The starting design is a 75-residue minibinder that pairs its fourth strand with a strand of its target and lays its first helix across a largely hydrophobic patch alongside. The target is an NAD-dependent epimerase/dehydratase domain-containing protein from Actinomycetota.

Target sequence: MGDAVPHVLIVGAGDTGLTLATMLSSAGLPVSTLNRSGRSIDAATALVGDLADSASLVGLPSADVVVFTTAPPSRDDEGYRTAYLDGPQRLLDALPSEPTRAVLTSTTGVYGADDGRWVTATTPPDPSRSTATIVIEGEAALSHRVPTTVVRSAGIWRHPRDARPLDESRAS

Starting design: DDDDVVARGKIIREDGSEDDYSVYVDDDDDADASVRIVNADANDNTIIVLEYDEDDEDIKRRALALVLKNAILNR

The two are predicted to dock like this:
């Protein structure tokens, strides 16, 4: 009877999710992946399910940490709700018990970055867009339900072109 | 060592306090890239904003995965 290591469930195992699965498995953590296709790595338990469909989320194991790496399945409000708001709630509802923590990959699109502006870590979210509002609501809903780390990273559509580089204030 | 920084980030906590951190990815032809996150601490509800200094998609993917790993392992 040794120390229990946390079981991590990675939801939406695209390339980032599978890279994470590999890193965690190499660190000795038990990992499950959940996606529509069952794509996974040999070291992880592959689960099949669709966040858009509660009926597909059956027989899931308990997990100590749930990581949402899901991209919106469509670029409309329903796709964003599936990735960021309704989908994560359906997933947690389907688990045998609440995890102790969640991690949510979010998007800098909450800052209105699709207009080409550079953003910083302190740029306030711009809720004037319905998809940005959905992301903000999803972040809040998850955080109110379980201790949550939200990681906002640049999406594939954001690229610095004409904008000034982000501020460098690092000192050694 | 500054050449190893591929992304920068800020941790924003519920009380409004902030910390800066850097993401490092070492390329090593013989082994996995080694990545170190300095000053990352994700406990309760936190927001991490990650800003890439690189356009290489593989490096960005690894940087994000390491930030996620750090968020999971630091309690």
């Amino acid at each position: 009877m040794g120390d229990a290591v946390p079981h991590v469930l990675i939801v939406g195992a695209g390339d980032t999710g599978l890279t994470l699965a590999t890193m965690l498995s190499s660190a000795g953590l038990p990992v499950s992946t959940l996606n529509r296709s069952g794509r996974s790595i040999d070291a992880a338990t592959a689960l099949v399910g669709d966040l858009a469909d509660s009926a597909s989320l059956v027989g899931l194991p308990s997990a100590d940490v749930v990581v949402f790496t899901t991209a919106p399945p469509s670029r409309d409000d329903e796709g964003y709700r599936t990735a960021y708001l309704d989908g994560p709630q359906r997933l947690l509802d389907a688990l045998p018990s609440e995890p102790t923590r969640a991690v949510l990959t979010s998007t800098t699109g909450v800052y209105g970055a699709d207009d080409g502006r550079w953003v910083t870590a302190t740029t306030p979210p711009d809720p004037s867009r319905s998809t940005a509002t959905i992301v903000i609501e999803g972040e809040a809903a998850l955080s109110h339900r379980v201790p949550t780390t939200v990681v906002r990273s640049a999406g594939i559509w954001r690229h610095p072109r004409d904008a000034r580089p982000l501020d460098e204030s690092r000192a050694s | 060592d500054d050449d190893d920084v591929v992304a920068r980030g800020k941790i924003i906590r519920e009380d409004g306090s902030e910390d800066d951190y850097s993401v490092y990815v070492d390329d090593d032809d013989d082994a996995d890239a080694s990545v170190r996150i300095v000053n990352a601490d994700a406990n309760d509800n936190t927001i991490i904003v990650l800003e890439y200094d690189e356009d290489d998609e593989d490096i960005k993917r690894r940087a994000l995965a390491l930030v996620l790993k750090n968020a999971i392992l630091n309690r």

All structures and mutation effects here are computed predictions, with nothing measured. Binder residues 46, 48 and 50 form backbone hydrogen bonds with target Thr148, Val150 and Arg152, while the helix covers target Leu20, Met23 and Leu24. Each round mutates the baseline, the best binder so far.

Q: Take leucine in place of Arg8, phenylalanine in place of both Leu50 and Tyr52, and aspartate in place of Ala65, which rests against target Thr19, Leu20 and Met23. Does this variant outperform the baseline at binding?

A: No, it is predicted to underperform badly. Both phenylalanines add backbone bonds, but Asp65 loses target Leu20 and other helix contacts go too. A charge against the hydrophobic patch probably outweighs the longer strand pairing.

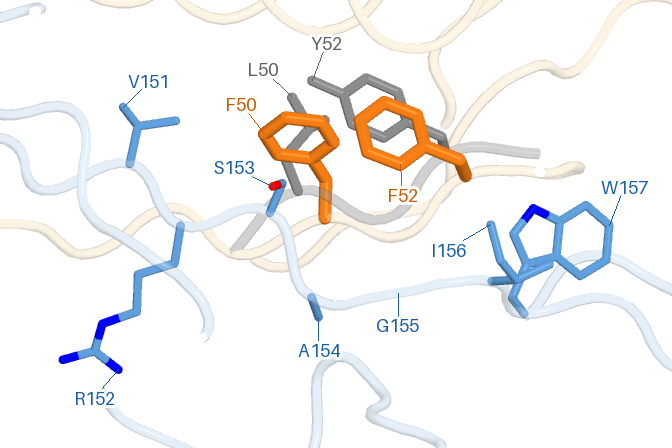
Phenylalanine in place of Leu50 and Tyr52 beside target residues 151 to 157, with old side chains gray, new ones orange and the target blue. In every panel, a dashed line is a polar contact in that particular model; the description keeps to bonds found in a majority of the models.

Q: Next come isoleucine in place of Asp4, glutamate in place of Asp44, threonine in place of Ile47 and glutamine in place of Lys60. Only Ile47 has a firm contact, with target Arg152. How does this look for binding?

A: Promising: predicted binding improves, and this becomes the baseline. Thr47 only grazes the target, while Gln60 gains a contact with target Trp157 that may contribute, though no mutation is tested alone.

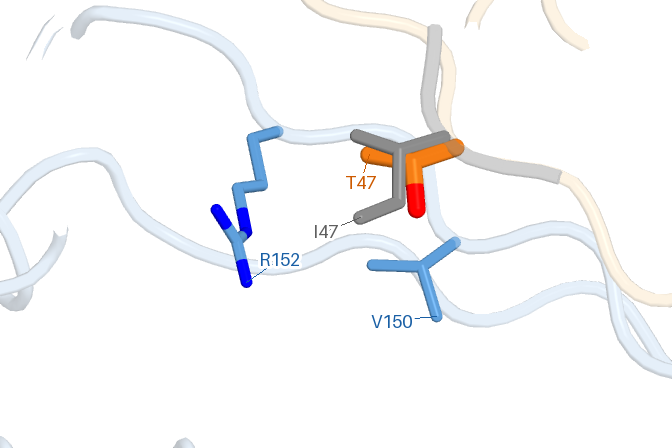
Threonine in place of Ile47, near target Val150 and Arg152.

Q: Could you help me understand how recognition responds to threonine in place of Asn45, serine in place of Glu51, glutamine in place of Leu64 and phenylalanine in place of Ala65? Asn45 hydrogen-bonds to target Ser143 and Thr148, Glu51 bonds to Trp118, and Leu64 touches Thr16.

A: Predicted recognition suffers greatly, and the binder sits differently. Positions 45 and 51 lose their bonds, and Phe65 meets target Thr16, Thr19 and Met23. Its ring may be too bulky where alanine lets the helix lie close.

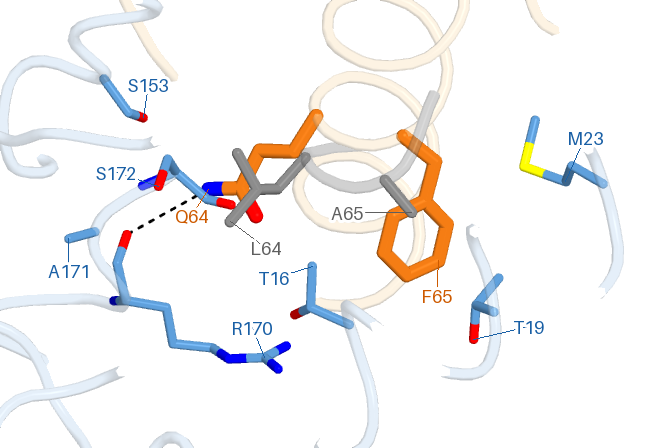
Phenylalanine in place of Ala65 and glutamine in place of Leu64, near target Thr16, Thr19, Met23 and Ser153.

Q: Consider serine in place of Asn45, tryptophan in place of both Lys69 and Ala71, and glutamine in place of Ile72, which nestles among target Val8, Leu20, Leu24, Val65 and Val67. May I ask whether that is bad news for binding?

A: Yes, the prediction is very bad news. The pose changes, and neither Ser45 nor Gln72 holds a steady contact. A polar amide likely suits that hydrophobic pocket poorly, and two tryptophans may crowd the helix.

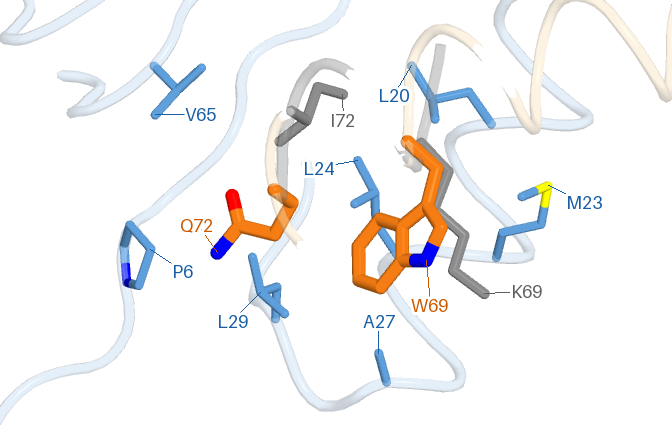
Glutamine in place of Ile72 and tryptophan in place of Lys69, near target Leu20, Met23, Leu24 and Ala27.

Q: Suppose I order glutamate in place of Gly9, asparagine in place of Lys10, threonine in place of Ile48 and proline in place of Leu68. Ile48 and Leu68 both press against target Val151. Does that hurt binding?

A: Yes, predicted binding suffers severely, and the binder cannot be placed reliably. Proline probably disrupts the helix, while threonine makes the pairing strand less hydrophobic.

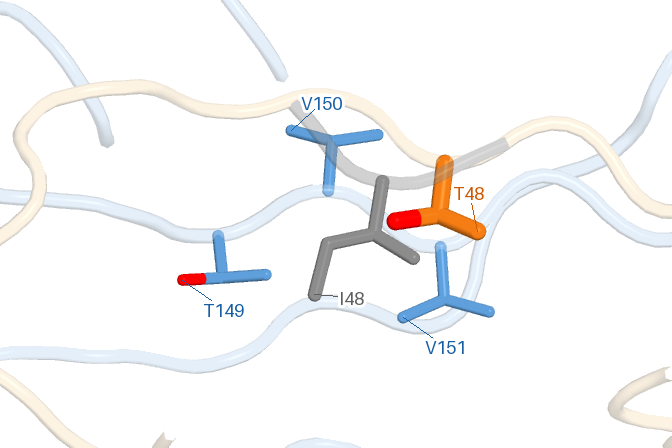
Threonine in place of Ile48, beside target Thr149, Val150 and Val151.

Q: This round has histidine in place of Ile4, aspartate in place of Glu57, tyrosine in place of Leu68 and phenylalanine in place of Leu73. Leu68 touches target Leu20, Thr105 and Val151, and Leu73 touches Leu29. Does it outperform the baseline?

A: No, they are predicted to perform alike, so the baseline stays. Tyr68 reaches further and hydrogen-bonds to target Thr105, but binder Ile48 and Ile72 lose some packing. The site appears to accept a ring at some cost to its neighbours.

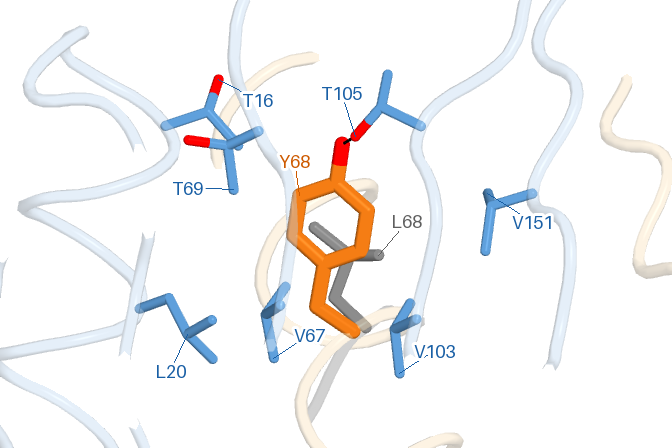
Tyrosine in place of Leu68, among target Leu20, Val103, Thr105 and Val151.

Q: How does binding look with tyrosine in place of Asp1, threonine in place of Gly9 and histidine in place of both Leu66 and Leu68? Leu66 brushes target Met23, while Leu68 lies against the hydrophobic patch.

A: Poor; modelled binding deteriorates sharply. His68 bonds to target Thr105 just as tyrosine does, so contacts alone do not explain the drop. Burying the more polar histidine may cost more than that bond repays.

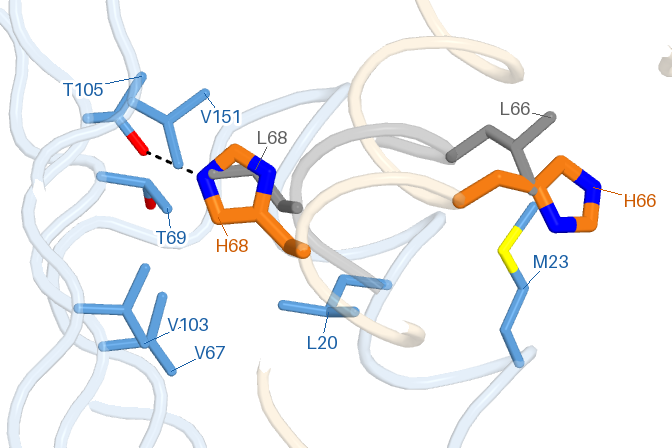
Histidine in place of Leu66 and Leu68, near target Leu20, Met23, Thr105 and Val151.

Q: I wonder what happens to recognition with isoleucine in place of both Lys10 and Val49, aspartate in place of Asn43 and serine in place of Gln60. Val49 touches target Ala121, and Gln60 touches target Trp157.

A: Recognition is predicted to suffer. Both isoleucines meet target Ala121, but Ser60 loses Trp157. The shorter side chain may give up more than the added packing supplies.

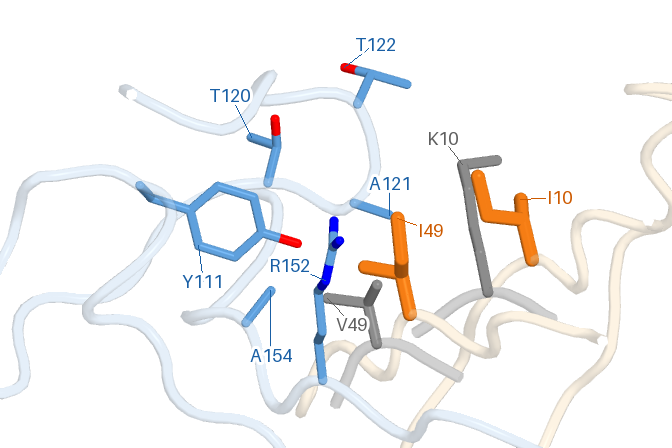
Isoleucine in place of Val49 and Lys10, near target Ala121, Thr122 and Arg152.

Q: Would serine in place of Thr47, isoleucine in place of Val49, valine in place of Leu50 and glutamine in place of Asn74 be bad news for binding? Leu50 pairs with target Arg152 and Ala154 and leans on Ser153.

A: Yes, binding is expected to weaken. Val50 keeps the backbone bonds but loses target Ser153, suggesting that side-chain reach matters here as well as pairing.

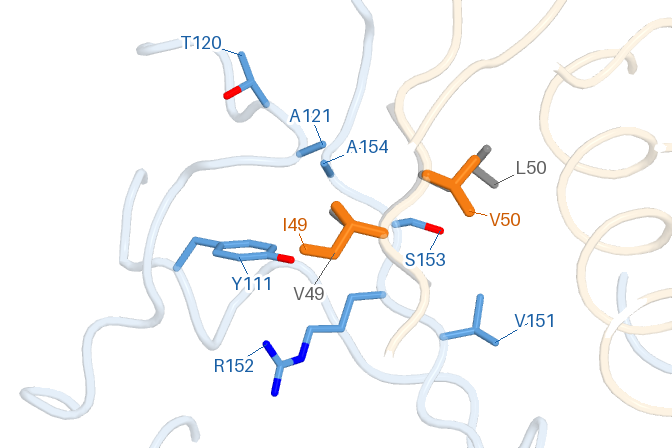
Valine in place of Leu50 and isoleucine in place of Val49, near target Ala121, Arg152 and Ser153.

Q: My order sheet lists serine in place of Asp55, valine in place of Asp56, glutamate in place of Arg61 and glycine in place of Ala71. Asp55 touches target Trp157 and Arg158, and Arg61 meets target Asp15, Thr16 and Thr19. Does this hurt binding?

A: Yes, computed binding suffers. Ser55 lets go, and Glu61 loses the hydrogen bond to target Thr19 while bringing a negative charge near Asp15. Repulsion is a likely contributor, and glycine may loosen the helix.

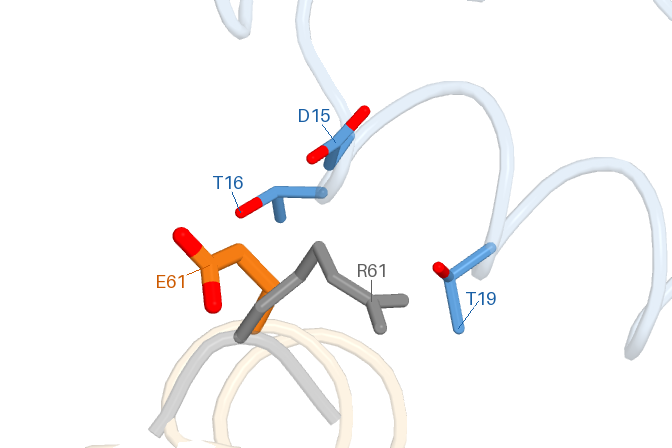
Glutamate in place of Arg61, near target Asp15, Thr16 and Thr19.

Q: Take asparagine in place of Asp1, leucine in place of both Ile11 and Ala42, and serine in place of Thr46. Ala42 skims target Arg101 and Pro147, and Thr46 bonds to target residues 148 to 150. Does this variant outperform the baseline?

A: Yes, it is predicted to, and all four mutations carry forward. Ser46 keeps the bonds, Leu42 settles against target Arg101, and binder Ala71 gains target Thr149. The extra packing may account for the gain.

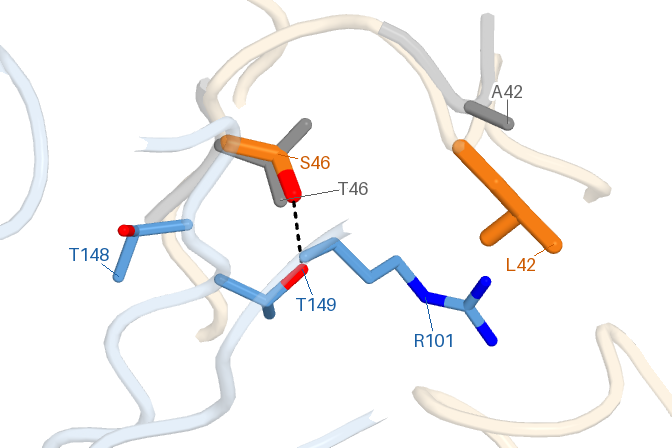
Serine in place of Thr46 and leucine in place of Ala42, near target Arg101, Thr148 and Thr149.

Q: How do threonine in place of Asn45, serine in place of Glu57, lysine in place of Arg61 and phenylalanine in place of Ile72 look for binding? Arg61 now forms a salt bridge with target Asp15, and Ile72 occupies its pocket.

A: Poor; predicted binding deteriorates. Lys61 keeps the bridge, but Thr45 loses the bond to target Ser143, and Phe72 loses target Leu20 and a backbone bond to Arg101. Either may fit its site less well.

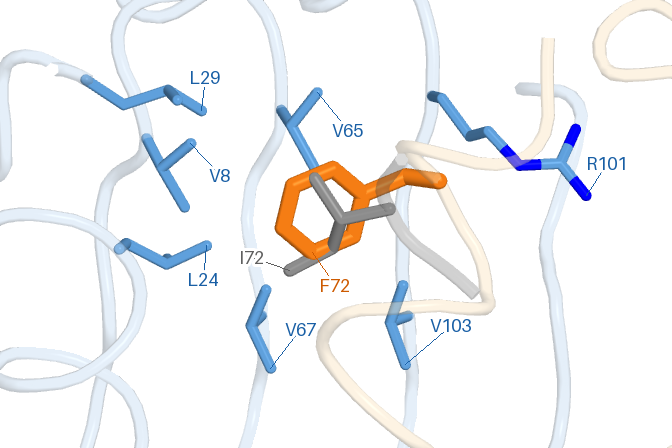
Phenylalanine in place of Ile72, among target Val8, Leu24, Val65 and Val67.

Q: Could you explain how lysine in place of Asp27, glutamate in place of Arg36, glutamine in place of Leu42 and proline in place of Glu57 affect recognition? Only Leu42 contacts the target, at Arg101.

A: Modelled recognition suffers heavily. The binder shifts, and Gln42 has no steady partner. The contacts explain little, though the two charge reversals might disturb the binder's own fold.

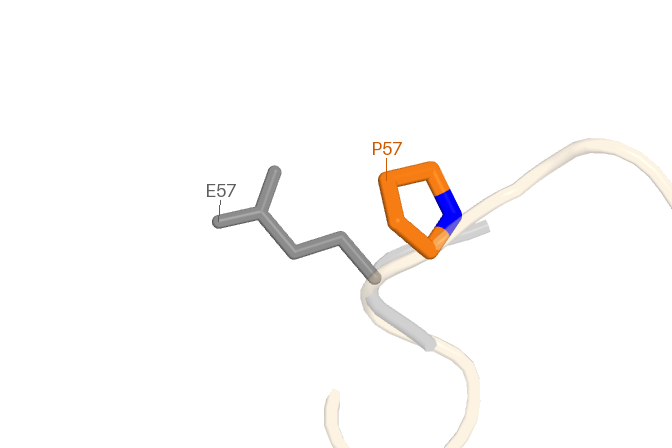
Proline in place of Glu57, with no target residue near enough to draw.

Q: Is it bad news for binding to have isoleucine in place of Leu42, threonine in place of Glu44, serine in place of Arg62 and alanine in place of the binder's Val67? That valine rests on target Val151, and Leu42 on target Arg101.

A: Yes, according to the prediction. Ile42 and Ala67 only graze those partners. Binder Tyr52 gains backbone bonds, but these apparently cannot make up for the thinner packing.

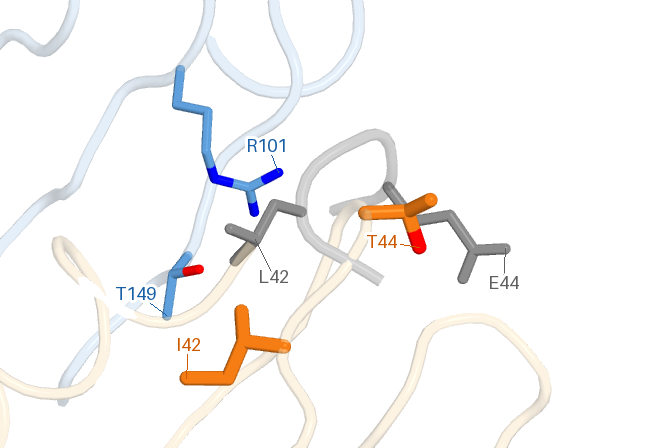
Isoleucine in place of Leu42 and threonine in place of Glu44, near target Arg101 and Thr149.

Q: Before I order isoleucine in place of both Leu42 and Thr47, aspartate in place of Glu44 and lysine in place of Gln60, do they hurt binding? In this baseline, only Leu42 among them has a firm partner, target Arg101.

A: Yes, predicted binding suffers. Ile47 regains target Arg152, but Ile42 leaves Arg101, and hydrogen bonds to target Ser143 and Thr149 disappear. Isoleucine, branched close to the backbone, may sit awkwardly at loop position 42.

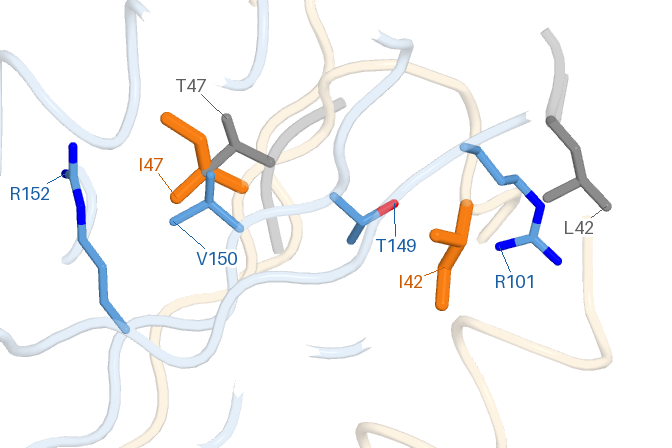
Isoleucine in place of Thr47 and Leu42, near target Arg101, Thr149, Val150 and Arg152.

Q: Now come glutamine in place of Leu42, leucine in place of Val49, proline in place of Glu57 and valine in place of Ile72. Val49 touches target Ala121, and Ile72 fills its pocket. Does this outperform the baseline?

A: No, predicted binding is alike, and the baseline stands. Gln42 reaches target Arg101, Leu49 meets Arg152, and Val72 keeps Leu24, so a smaller hydrophobic residue seems tolerable in the pocket. Gln42 and Pro57 also appear in the round with the charge reversals, which casts further suspicion on those reversals.

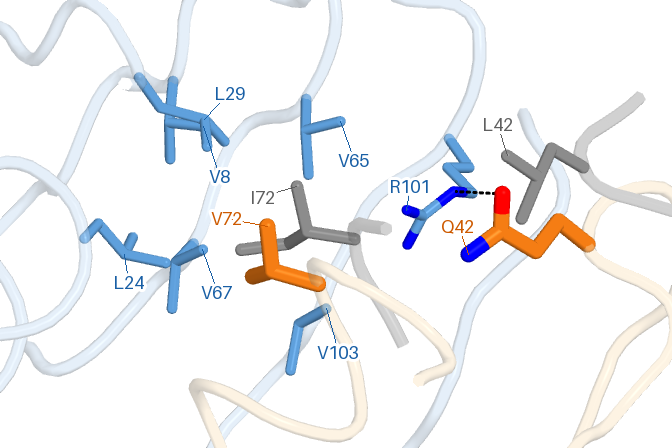
Valine in place of Ile72 and glutamine in place of Leu42, near target Val8, Leu24 and Arg101.

Q: How does binding look with isoleucine in place of Glu44, glutamate in place of Leu50, glutamine in place of Ile72 and tyrosine in place of Leu73? The last three touch target Ser153, the pocket and target Leu29, respectively.

A: Very poor; predicted binding deteriorates steeply, and no dependable pose emerges. Polar replacements for hydrophobic residues probably undermine strand and helix together.

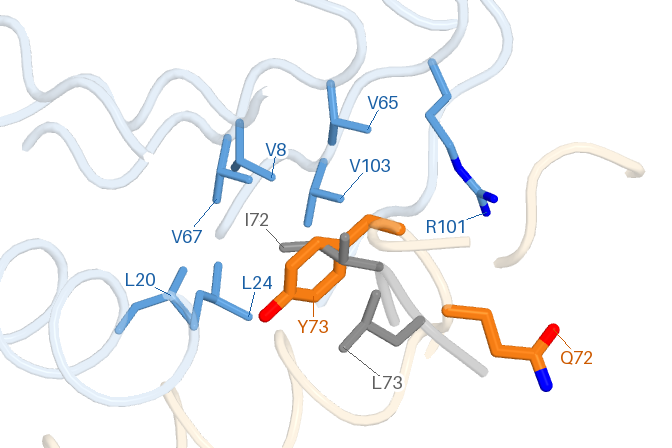
Glutamine in place of Ile72 and tyrosine in place of Leu73, near target Val8, Leu20, Leu24 and Val67.

The best design overall combines the mutations of the second and eleventh rounds: NDDIVVARGKLIREDGSEDDYSVYVDDDDDADASVRIVNADLNENSTIVLEYDEDDEDIQRRALALVLKNAILNR

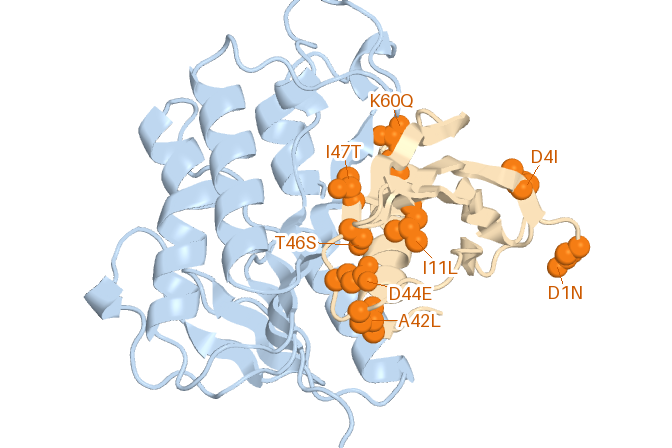
The final complex, with the target pale blue, the binder pale orange and side chains that differ from the start as orange spheres.

The predictions favor a binder strand paired with target residues 148 to 154 through positions 46, 48 and 50, with hydrophobic Ile48 and Leu50. Just before it, they favor Asn45 bonding to the target backbone and a side chain at 42 that reaches target Arg101. On the binder's helix, they favor a positive charge at 61 near target Asp15, a small Ala65, and hydrophobic residues at 64, 67, 68, 72 and 73. Tyrosine at 68 and valine at 72 appear tolerable.

Because mutations come in groups, each preference is an inference. The predictions argue against charge or bulk at 65, proline or histidine at 68, glutamine or phenylalanine at 72, and glutamate at 50 or 61. They also argue against trading close hydrophobic packing for extra hydrogen bonds.